The target is nitrogen regulatory protein P-II from Chlorobiales.

Target sequence: MRKQDILQELEETAKKLGFRVRYEKGNFQGGDCRVHEERVLVVNKFLPIEGKITTIARTLGRIGVGNVFVTPQVRKLIDDEVSEKQNA

Starting antibody Fv, with heavy (HC) and light (LC) chains each numbered sequentially: VH: QVQLVQSGAEVKKPGASVKVSCKASGYTFTDSAIHWVRQAPGQGLEWMGYILPRFGLPSYHQNFKDRVTMTRDTSISTAYMELSRLRSDDTAVYYCARSNNSPEDDPLFSIWGQGTTVTVSS VL: DIVMSQSPSSLSASVGDRVTITCKSSQSVYWSQADLNYLAWYQQKPGKSPKLLIYWGDELASGVPDRFSGSGSGTDFTLTISSLQPEDFATYYCQQDYDDTTFGQGTKLEIK

In silico complex, binder last:
Amino acid sequence: MRKQDILQELEETAKKLGFRVRYEKGNFQGGDCRVHEERVLVVNKFLPIEGKITTIARTLGRIGVGNVFVTPQVRKLIDDEVSEKQNA
Amino acid sequence: QVQLVQSGAEVKKPGASVKVSCKASGYTFTDSAIHWVRQAPGQGLEWMGYILPRFGLPSYHQNFKDRVTMTRDTSISTAYMELSRLRSDDTAVYYCARSNNSPEDDPLFSIWGQGTTVTVSS
Amino acid sequence: DIVMSQSPSSLSASVGDRVTITCKSSQSVYWSQADLNYLAWYQQKPGKSPKLLIYWGDELASGVPDRFSGSGSGTDFTLTISSLQPEDFATYYCQQDYDDTTFGQGTKLEIK
Repeated sequence: MRKQDILQELEETAKKLGFRVRYEKGNFQGGDCRVHEERVLVVNKFLPIEGKITTIARTLGRIGVGNVFVTPQVRKLIDDEVSEKQNA
Repeated sequence: QVQLVQSGAEVKKPGASVKVSCKASGYTFTDSAIHWVRQAPGQGLEWMGYILPRFGLPSYHQNFKDRVTMTRDTSISTAYMELSRLRSDDTAVYYCARSNNSPEDDPLFSIWGQGTTVTVSS
Repeated sequence: DIVMSQSPSSLSASVGDRVTITCKSSQSVYWSQADLNYLAWYQQKPGKSPKLLIYWGDELASGVPDRFSGSGSGTDFTLTISSLQPEDFATYYCQQDYDDTTFGQGTKLEIK
């Protein structure tokens, strides 16, 4: 599965969880926030692709994906980010 | 200051292995990928793969996946690249480079190690 | 792999000249979601590590003189040196990071 396909699946998962995904330039990696009544997942557009992937996967791991289907490869990425945080 | 410092030059015989180290300082080692790139004499840059240091998870270019192992030791902020079954055409300078995930610095390979010359000769 | 083709392979120019180097990818490195080209340029002098000049097609890296600029999108990219200086003698590489990263074959710039 190419990095582009992984990134697209992570974005669709975030959208199914009710997030608006935004790519913005700034002095941050990214994360979730609330803008008024909307849930937003913001990612720094200047991160390399693997940085965008890990930022989204980490955020989804923190939130939990509930019953949203993800492929085994994307599940592993999300679970690996959760595992790292628990060991920190 | 962010820097990557690599181990010294190596001379090897065909069939041997070489392990190059890359020690990081000045940033959070686990936040950014470490890539390995080599350059044969008079040739261009050849990407070999990367490791995500937080998990120790490597991804290898197809041309190297049977012979390369990328690892790290987070306790000393050091990445390693080991190339086995060396051939004369593996003679090159081997670089590590950080693919920066920090918004404070330039993205991509803004920081490179100084290079490690590996010579493979009979 | 996405193949990166640079042109020319080498060139000679005089101090003060405007120099352009082109890079063509075998497939688009543009990502519409972020409006971003995954394309960078590096300078390498003999015996030294590569130095990042331009990232994301047209962003000037920190500490790089503004005589360097990048342009292009999708598959066709250009590095421009607006007024060549003696210290610009080097080999220049383009890089894509849209997928598994690849480099162009390099362009050797010689100063007359």

All structures and outcomes here are computed predictions, untested by experiment.

Step 1 puts proline in place of HC Arg54 and tyrosine in place of LC Ala34. The arginine, in CDR-H2, forms salt bridges with target Glu81 and Glu84 but sits near the like-charged Arg58. The alanine, in CDR-L1, contacts target Tyr23 and Lys45. Is this pair predicted to strengthen or weaken binding?

Prediction: Neither, so the starting design remains the template. Proline gives up both attraction and repulsion. Tyrosine hydrogen-bonds to target Glu11 and packs against Leu7, Tyr23 and Lys52, but LC Trp31 loses that same packing, so gains and losses may cancel.

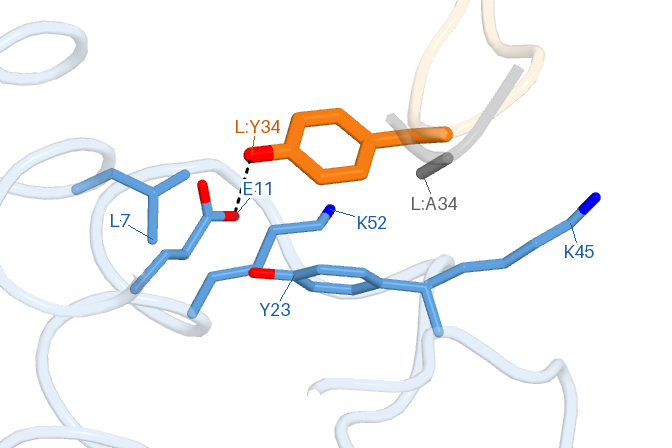
Tyrosine in place of LC Ala34 near target Glu11, Tyr23 and Lys52, with the old side chain gray, the new one orange and the target blue. The close-ups each come from a single predicted structure, whose polar contacts are dashed; the text goes by what most predictions agree on, which may be fewer bonds.

Step 2 tries leucine in place of LC Ala34, alanine in place of LC Tyr38 and histidine in place of LC Asp99. Ala34 meets target Tyr23 and Lys45, Tyr38 rests on target Ile49 and hydrogen-bonds to Lys52, and Asp99 grazes target Arg2 and Lys3. How does this compare with the template?

Prediction: It probably underperforms, and no reliable pose emerges. Losing the tyrosine's ring and hydroxyl is a plausible cause, though the mutations cannot be separated.

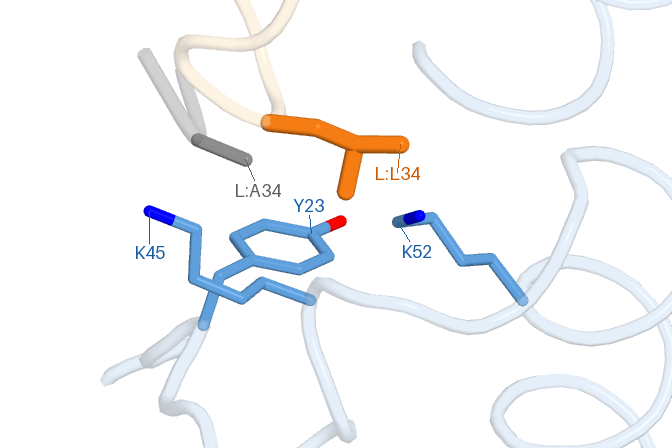
Leucine in place of LC Ala34, laid onto the template's pose beside target Tyr23, Lys45 and Lys52.

Step 3 moves to CDR-H3, with threonine in place of HC Pro103 and glycine in place of HC Glu104. The proline lies against target Asn27, Phe28 and Gln29, while the glutamate only brushes Asn27. What happens to the interaction?

Prediction: It is expected to loosen. The new contacts are uncertain, but both mutations could make the loop more flexible and costlier to hold in place.

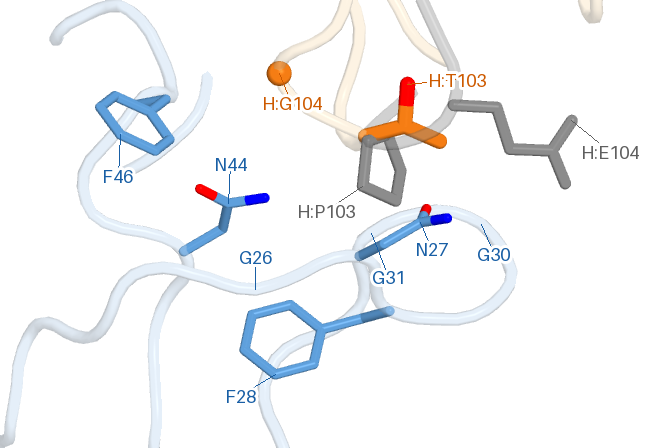
Threonine in place of HC Pro103 and glycine in place of HC Glu104, near target Asn27 and Phe28.

Step 4 puts arginine in place of LC Tyr55, a framework residue resting against target Phe46. Does this reduce affinity?

Prediction: Yes, predicted affinity falls, and the pose is unreliable. A flexible, charged side chain is probably a poorer partner for that phenyl ring than tyrosine is.

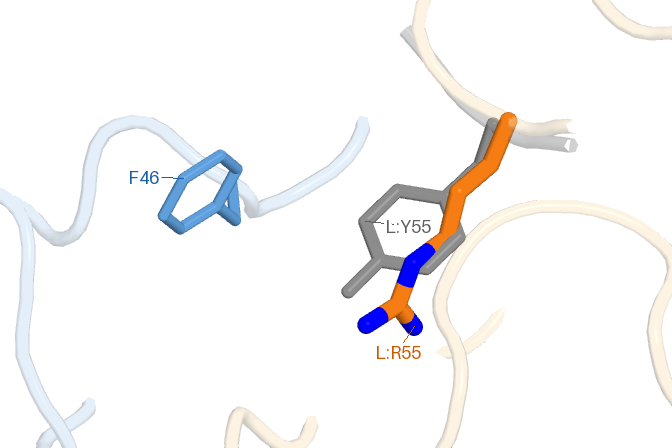
Arginine in place of LC Tyr55, beside target Phe46.

Step 5 combines glutamine in place of HC Arg54, aspartate in place of LC Tyr38 and serine in place of LC Asp99. Arg54 pairs with target Glu81 and Glu84, Tyr38 engages target Ile49 and Lys52, and Asp99 skims target Arg2 and Lys3. Is binding stronger or weaker?

Prediction: Modelled binding is far weaker, with no trustworthy pose. Both variants that replace LC Tyr38 fare badly, which suggests the ring matters, although neither isolates it.

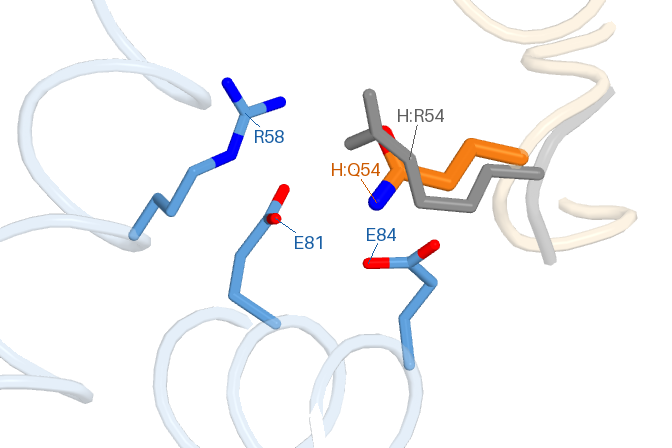
Glutamine in place of HC Arg54, laid onto the template's pose near target Arg58, Glu81 and Glu84.

Step 6 brings phenylalanine in place of HC Leu57 and lysine in place of LC Gln33. The leucine has no steady target contact, while the glutamine hydrogen-bonds to target Glu11 and leans on Tyr23. How does the pair measure up?

Prediction: It probably outperforms the template, and takes over that role. Phenylalanine reaches target Ile6 and Leu77, while lysine forms a salt bridge with target Glu11 and keeps Tyr23. The hydrophobic packing, the charge pairing or both may be responsible.

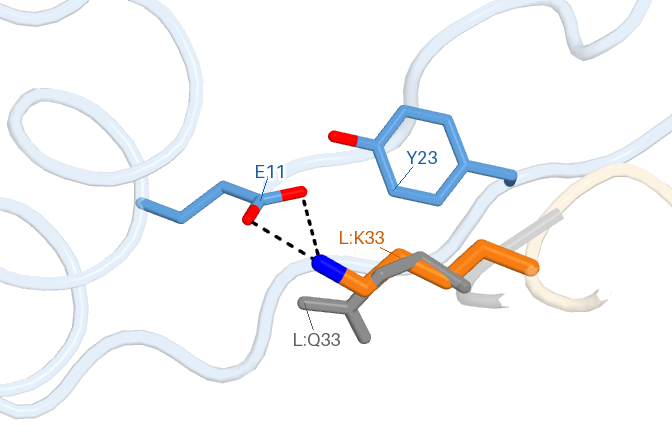
Lysine in place of LC Gln33, with target Glu11 and Tyr23.

Step 7 tests threonine in place of HC Pro103 alone. In this template, the proline only grazes target Phe28 and Asn44. What does that do to the interaction?

Prediction: The modelled interaction loosens sharply, leaving no dependable pose. Such light contacts do not explain the loss. Perhaps a polar, beta-branched residue suits the loop's shape poorly.

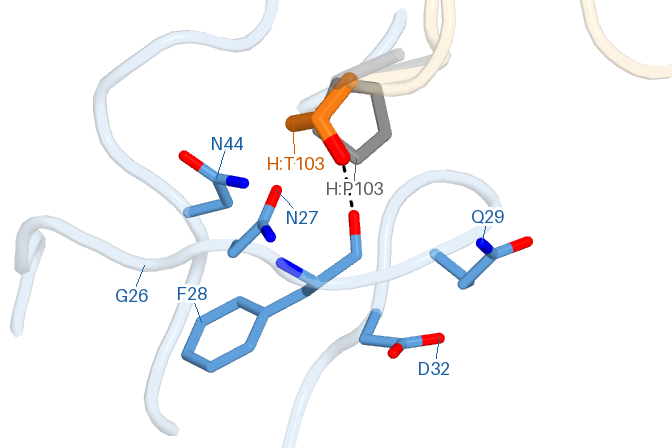
Threonine in place of HC Pro103, near target Asn27, Phe28 and Asn44.

Step 8 puts leucine in place of both HC Asn101, which touches target Gly51, and HC Pro103, with its light contacts to target Phe28 and Asn44. Does affinity drop?

Prediction: No, computed affinity is about the same, and the template stays. Leu101 meets target Glu50 and Gly51 and makes a backbone hydrogen bond to Gln29, while Leu103 reaches target Asn27, Asn44, Phe46 and Leu47. Packing lost by HC Ala33 and Phe55 may offset these gains. Proline itself seems dispensable, at least in this pairing.

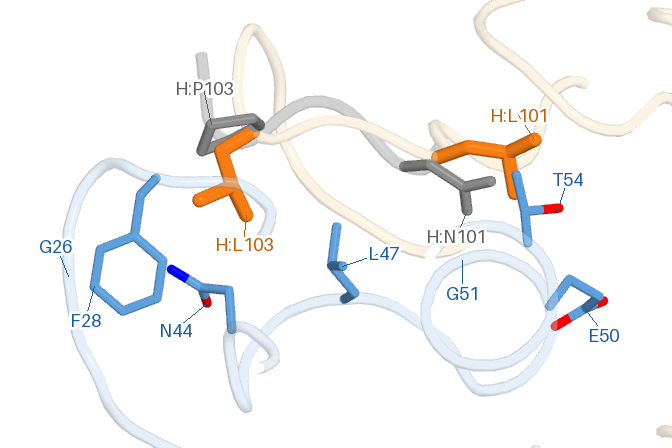
Leucines in place of HC Asn101 and Pro103, near target Asn44, Leu47, Glu50 and Gly51.

Step 9 has aspartate in place of HC Arg54, isoleucine in place of HC Phe55 and aspartate in place of LC Ala34. Arg54 pairs with target Glu84 but lies close to Arg58. Phe55 covers target Thr54, Ala57, Leu77, Asp80 and Glu81, and Ala34 brushes target Lys45 and Lys52. Do these mutations strengthen or weaken binding?

Prediction: They are predicted to strengthen it greatly, and all three join the template. HC Asp54 forms a salt bridge with target Arg58, though it sits near the like-charged Glu81. HC Ile55 lies along target Asp80, Glu81 and Glu84. LC Asp34 pairs with target Lys52, touches Tyr23 and makes a backbone hydrogen bond to Lys45. Better charge matching is a likely reason, but no single mutation can take the credit.

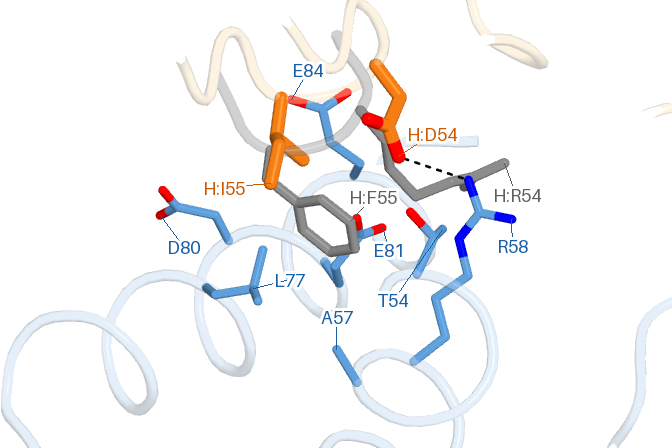
Aspartate in place of HC Arg54 and isoleucine in place of HC Phe55, near target Arg58, Asp80, Glu81 and Glu84.

Step 10 sets phenylalanine in place of LC Trp31, which nestles among target Leu7, Tyr23, Ile49 and Lys52. How does it fare against the template?

Prediction: It probably does better, and becomes the new template. Phenylalanine touches the same residues, so the contacts alone do not explain the gain. The smaller ring may simply fit more comfortably.

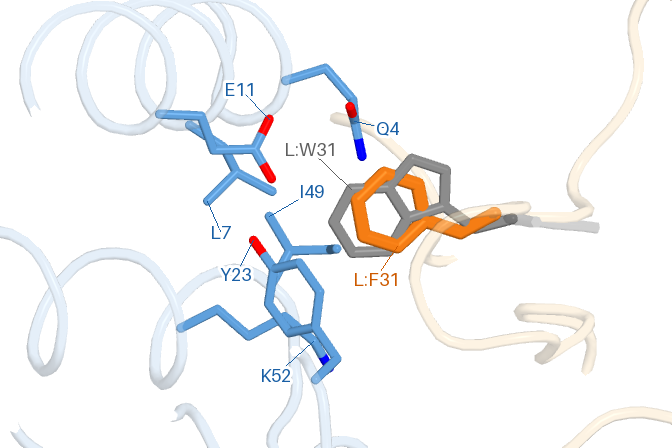
Phenylalanine in place of LC Trp31, among target Leu7, Tyr23, Ile49 and Lys52.

Step 11 puts glutamate in place of LC Asp100, a CDR-L3 residue that touches target Arg2 and hydrogen-bonds to the backbone of Lys3. How does the interaction respond?

Prediction: It is expected to loosen. Glutamate gains a salt bridge with target Arg2, but both it and LC Asp99 lose their bonds to the target's Lys3 backbone. The shorter aspartate probably holds that network together better.

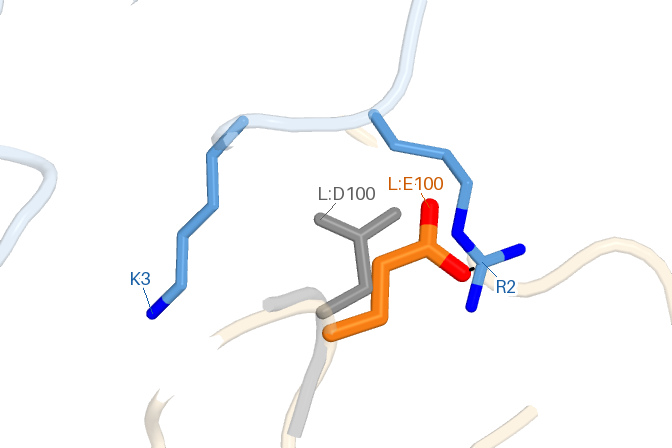
Glutamate in place of LC Asp100, with target Arg2 and Lys3.

Step 12 pairs glutamine in place of HC Asn101 with isoleucine in place of LC Tyr98. The asparagine now touches target Leu47, and the tyrosine meets target Gln4 through packing and a backbone hydrogen bond. Is affinity reduced?

Prediction: Yes, predicted affinity falls steeply. Glutamine shifts to target Glu50 and Gly51, isoleucine keeps only the backbone bond, and LC Phe31 loses target Tyr23 and Lys52. Either mutation might be unsettling the wider interface.

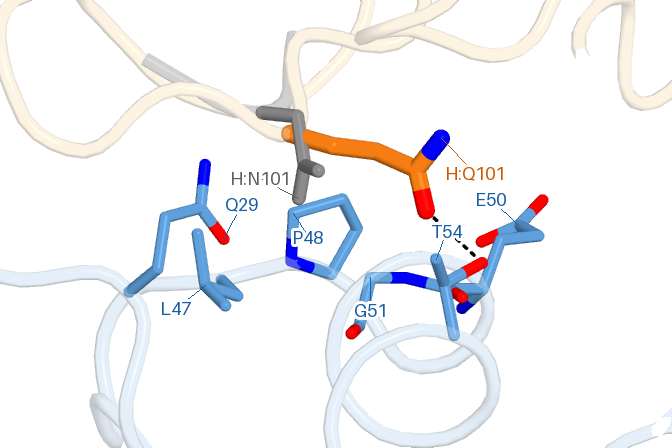
Glutamine in place of HC Asn101, near target Leu47, Glu50 and Gly51.

Step 13 tries phenylalanine in place of LC Tyr98, removing the hydroxyl from the ring beside target Gln4. Does binding strengthen or weaken?

Prediction: Neither. Predicted binding holds, and the template is unchanged. Both the packing and the backbone bond survive, so the hydroxyl appears unnecessary.

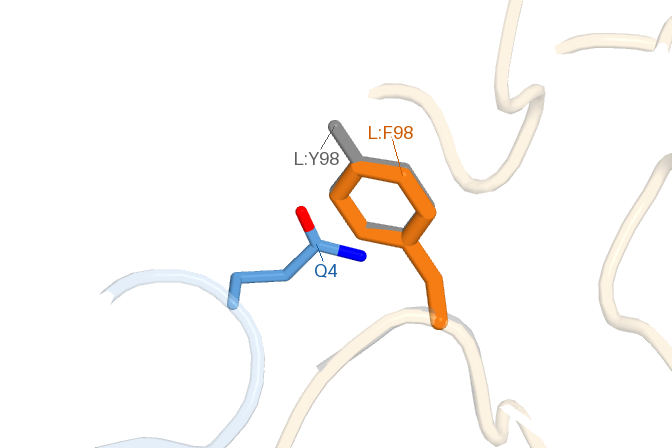
Phenylalanine in place of LC Tyr98, beside target Gln4.

Step 14 puts leucine in place of LC Lys33, which forms a salt bridge with target Glu11 and lies against Tyr23. How does this variant compare?

Prediction: It probably falls far short of the template, and its pose is uncertain. Leucine cannot pair with glutamate or hydrogen-bond to it as the earlier glutamine does, suggesting that this site needs a polar partner.

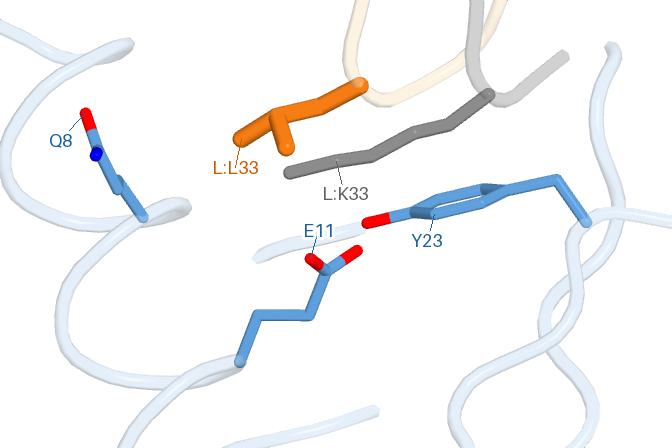
Leucine in place of LC Lys33, near target Gln8, Glu11 and Tyr23.

Step 15 has histidine in place of LC Asp34, which contacts target Tyr23 and Lys45 and pairs with Lys52. What is the effect on the interaction?

Prediction: The modelled interaction loosens. Histidine still touches target Tyr23 and Lys52 but loses the salt bridge and the backbone bond to Lys45, while LC Phe31 sheds much of its packing. The missing charge and added bulk may both contribute.

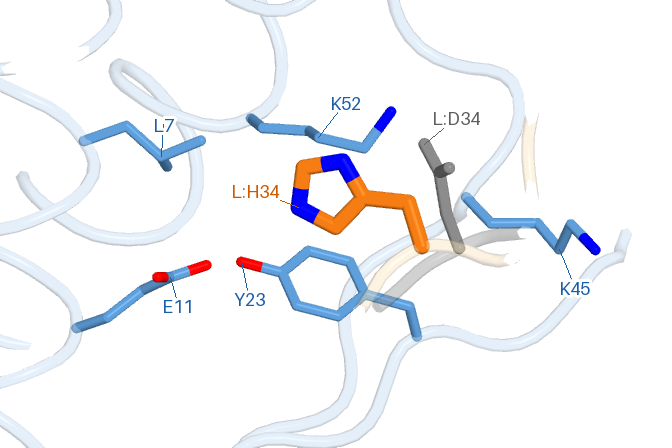
Histidine in place of LC Asp34, near target Tyr23, Lys45 and Lys52.

Step 16 puts valine in place of both HC Asn101, next to target Leu47, and LC Leu36, which rests on target Lys45 and Phe46. Does this lower affinity?

Prediction: Yes, computed affinity is far lower. HC Val101 touches target Gly51, while LC Val36 makes no steady contact. Valine may be too short at LC 36, though the HC mutation could share the blame.

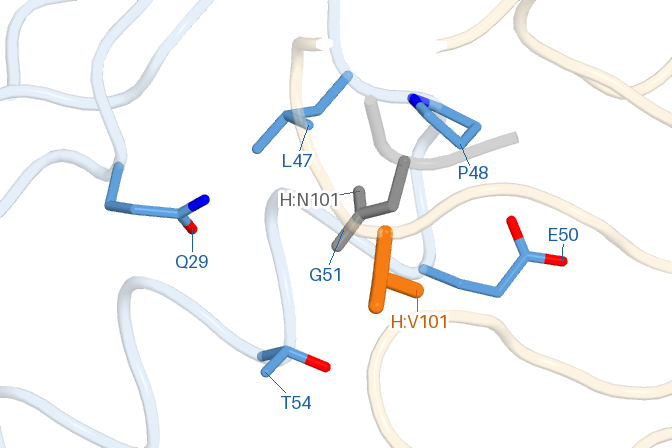
Valine in place of HC Asn101, near target Leu47, Glu50 and Gly51.

The best design of the series is the template from step 10, which has a confidently modelled interface and is predicted to bind far better than the start. It carries HC Asp54, Ile55 and Phe57 with LC Phe31, Lys33 and Asp34.

Its sequence: VH: QVQLVQSGAEVKKPGASVKVSCKASGYTFTDSAIHWVRQAPGQGLEWMGYILPDIGFPSYHQNFKDRVTMTRDTSISTAYMELSRLRSDDTAVYYCARSNNSPEDDPLFSIWGQGTTVTVSS VL: DIVMSQSPSSLSASVGDRVTITCKSSQSVYFSKDDLNYLAWYQQKPGKSPKLLIYWGDELASGVPDRFSGSGSGTDFTLTISSLQPEDFATYYCQQDYDDTTFGQGTKLEIK

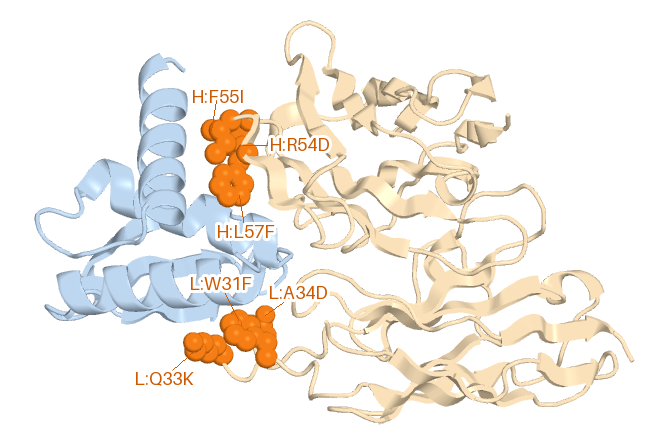
The whole complex, with the target pale blue, the binder pale orange and the side chains that differ from the start as orange spheres.

For this target, the predictions favor matched charges around aromatic packing. In CDR-L1, that means lysine at LC 33 for target Glu11, aspartate at LC 34 for target Lys52, and phenylalanine rather than tryptophan at LC 31. In CDR-H2 they favor aspartate at HC 54 facing target Arg58, isoleucine at HC 55, and phenylalanine at HC 57 against target Ile6 and Leu77, though these are tested only in combination.

They also favor keeping LC Tyr55, the short LC Asp100 and, less certainly, LC Leu36 and Tyr38. Either tyrosine or phenylalanine serves at LC 98. The mutations to avoid are those that break the CDR-L1 salt bridges, lengthen the acid at LC 100, or put arginine at LC 55 or threonine at HC 103. Glutamine and valine at HC 101 are also suspect, although neither is tested alone.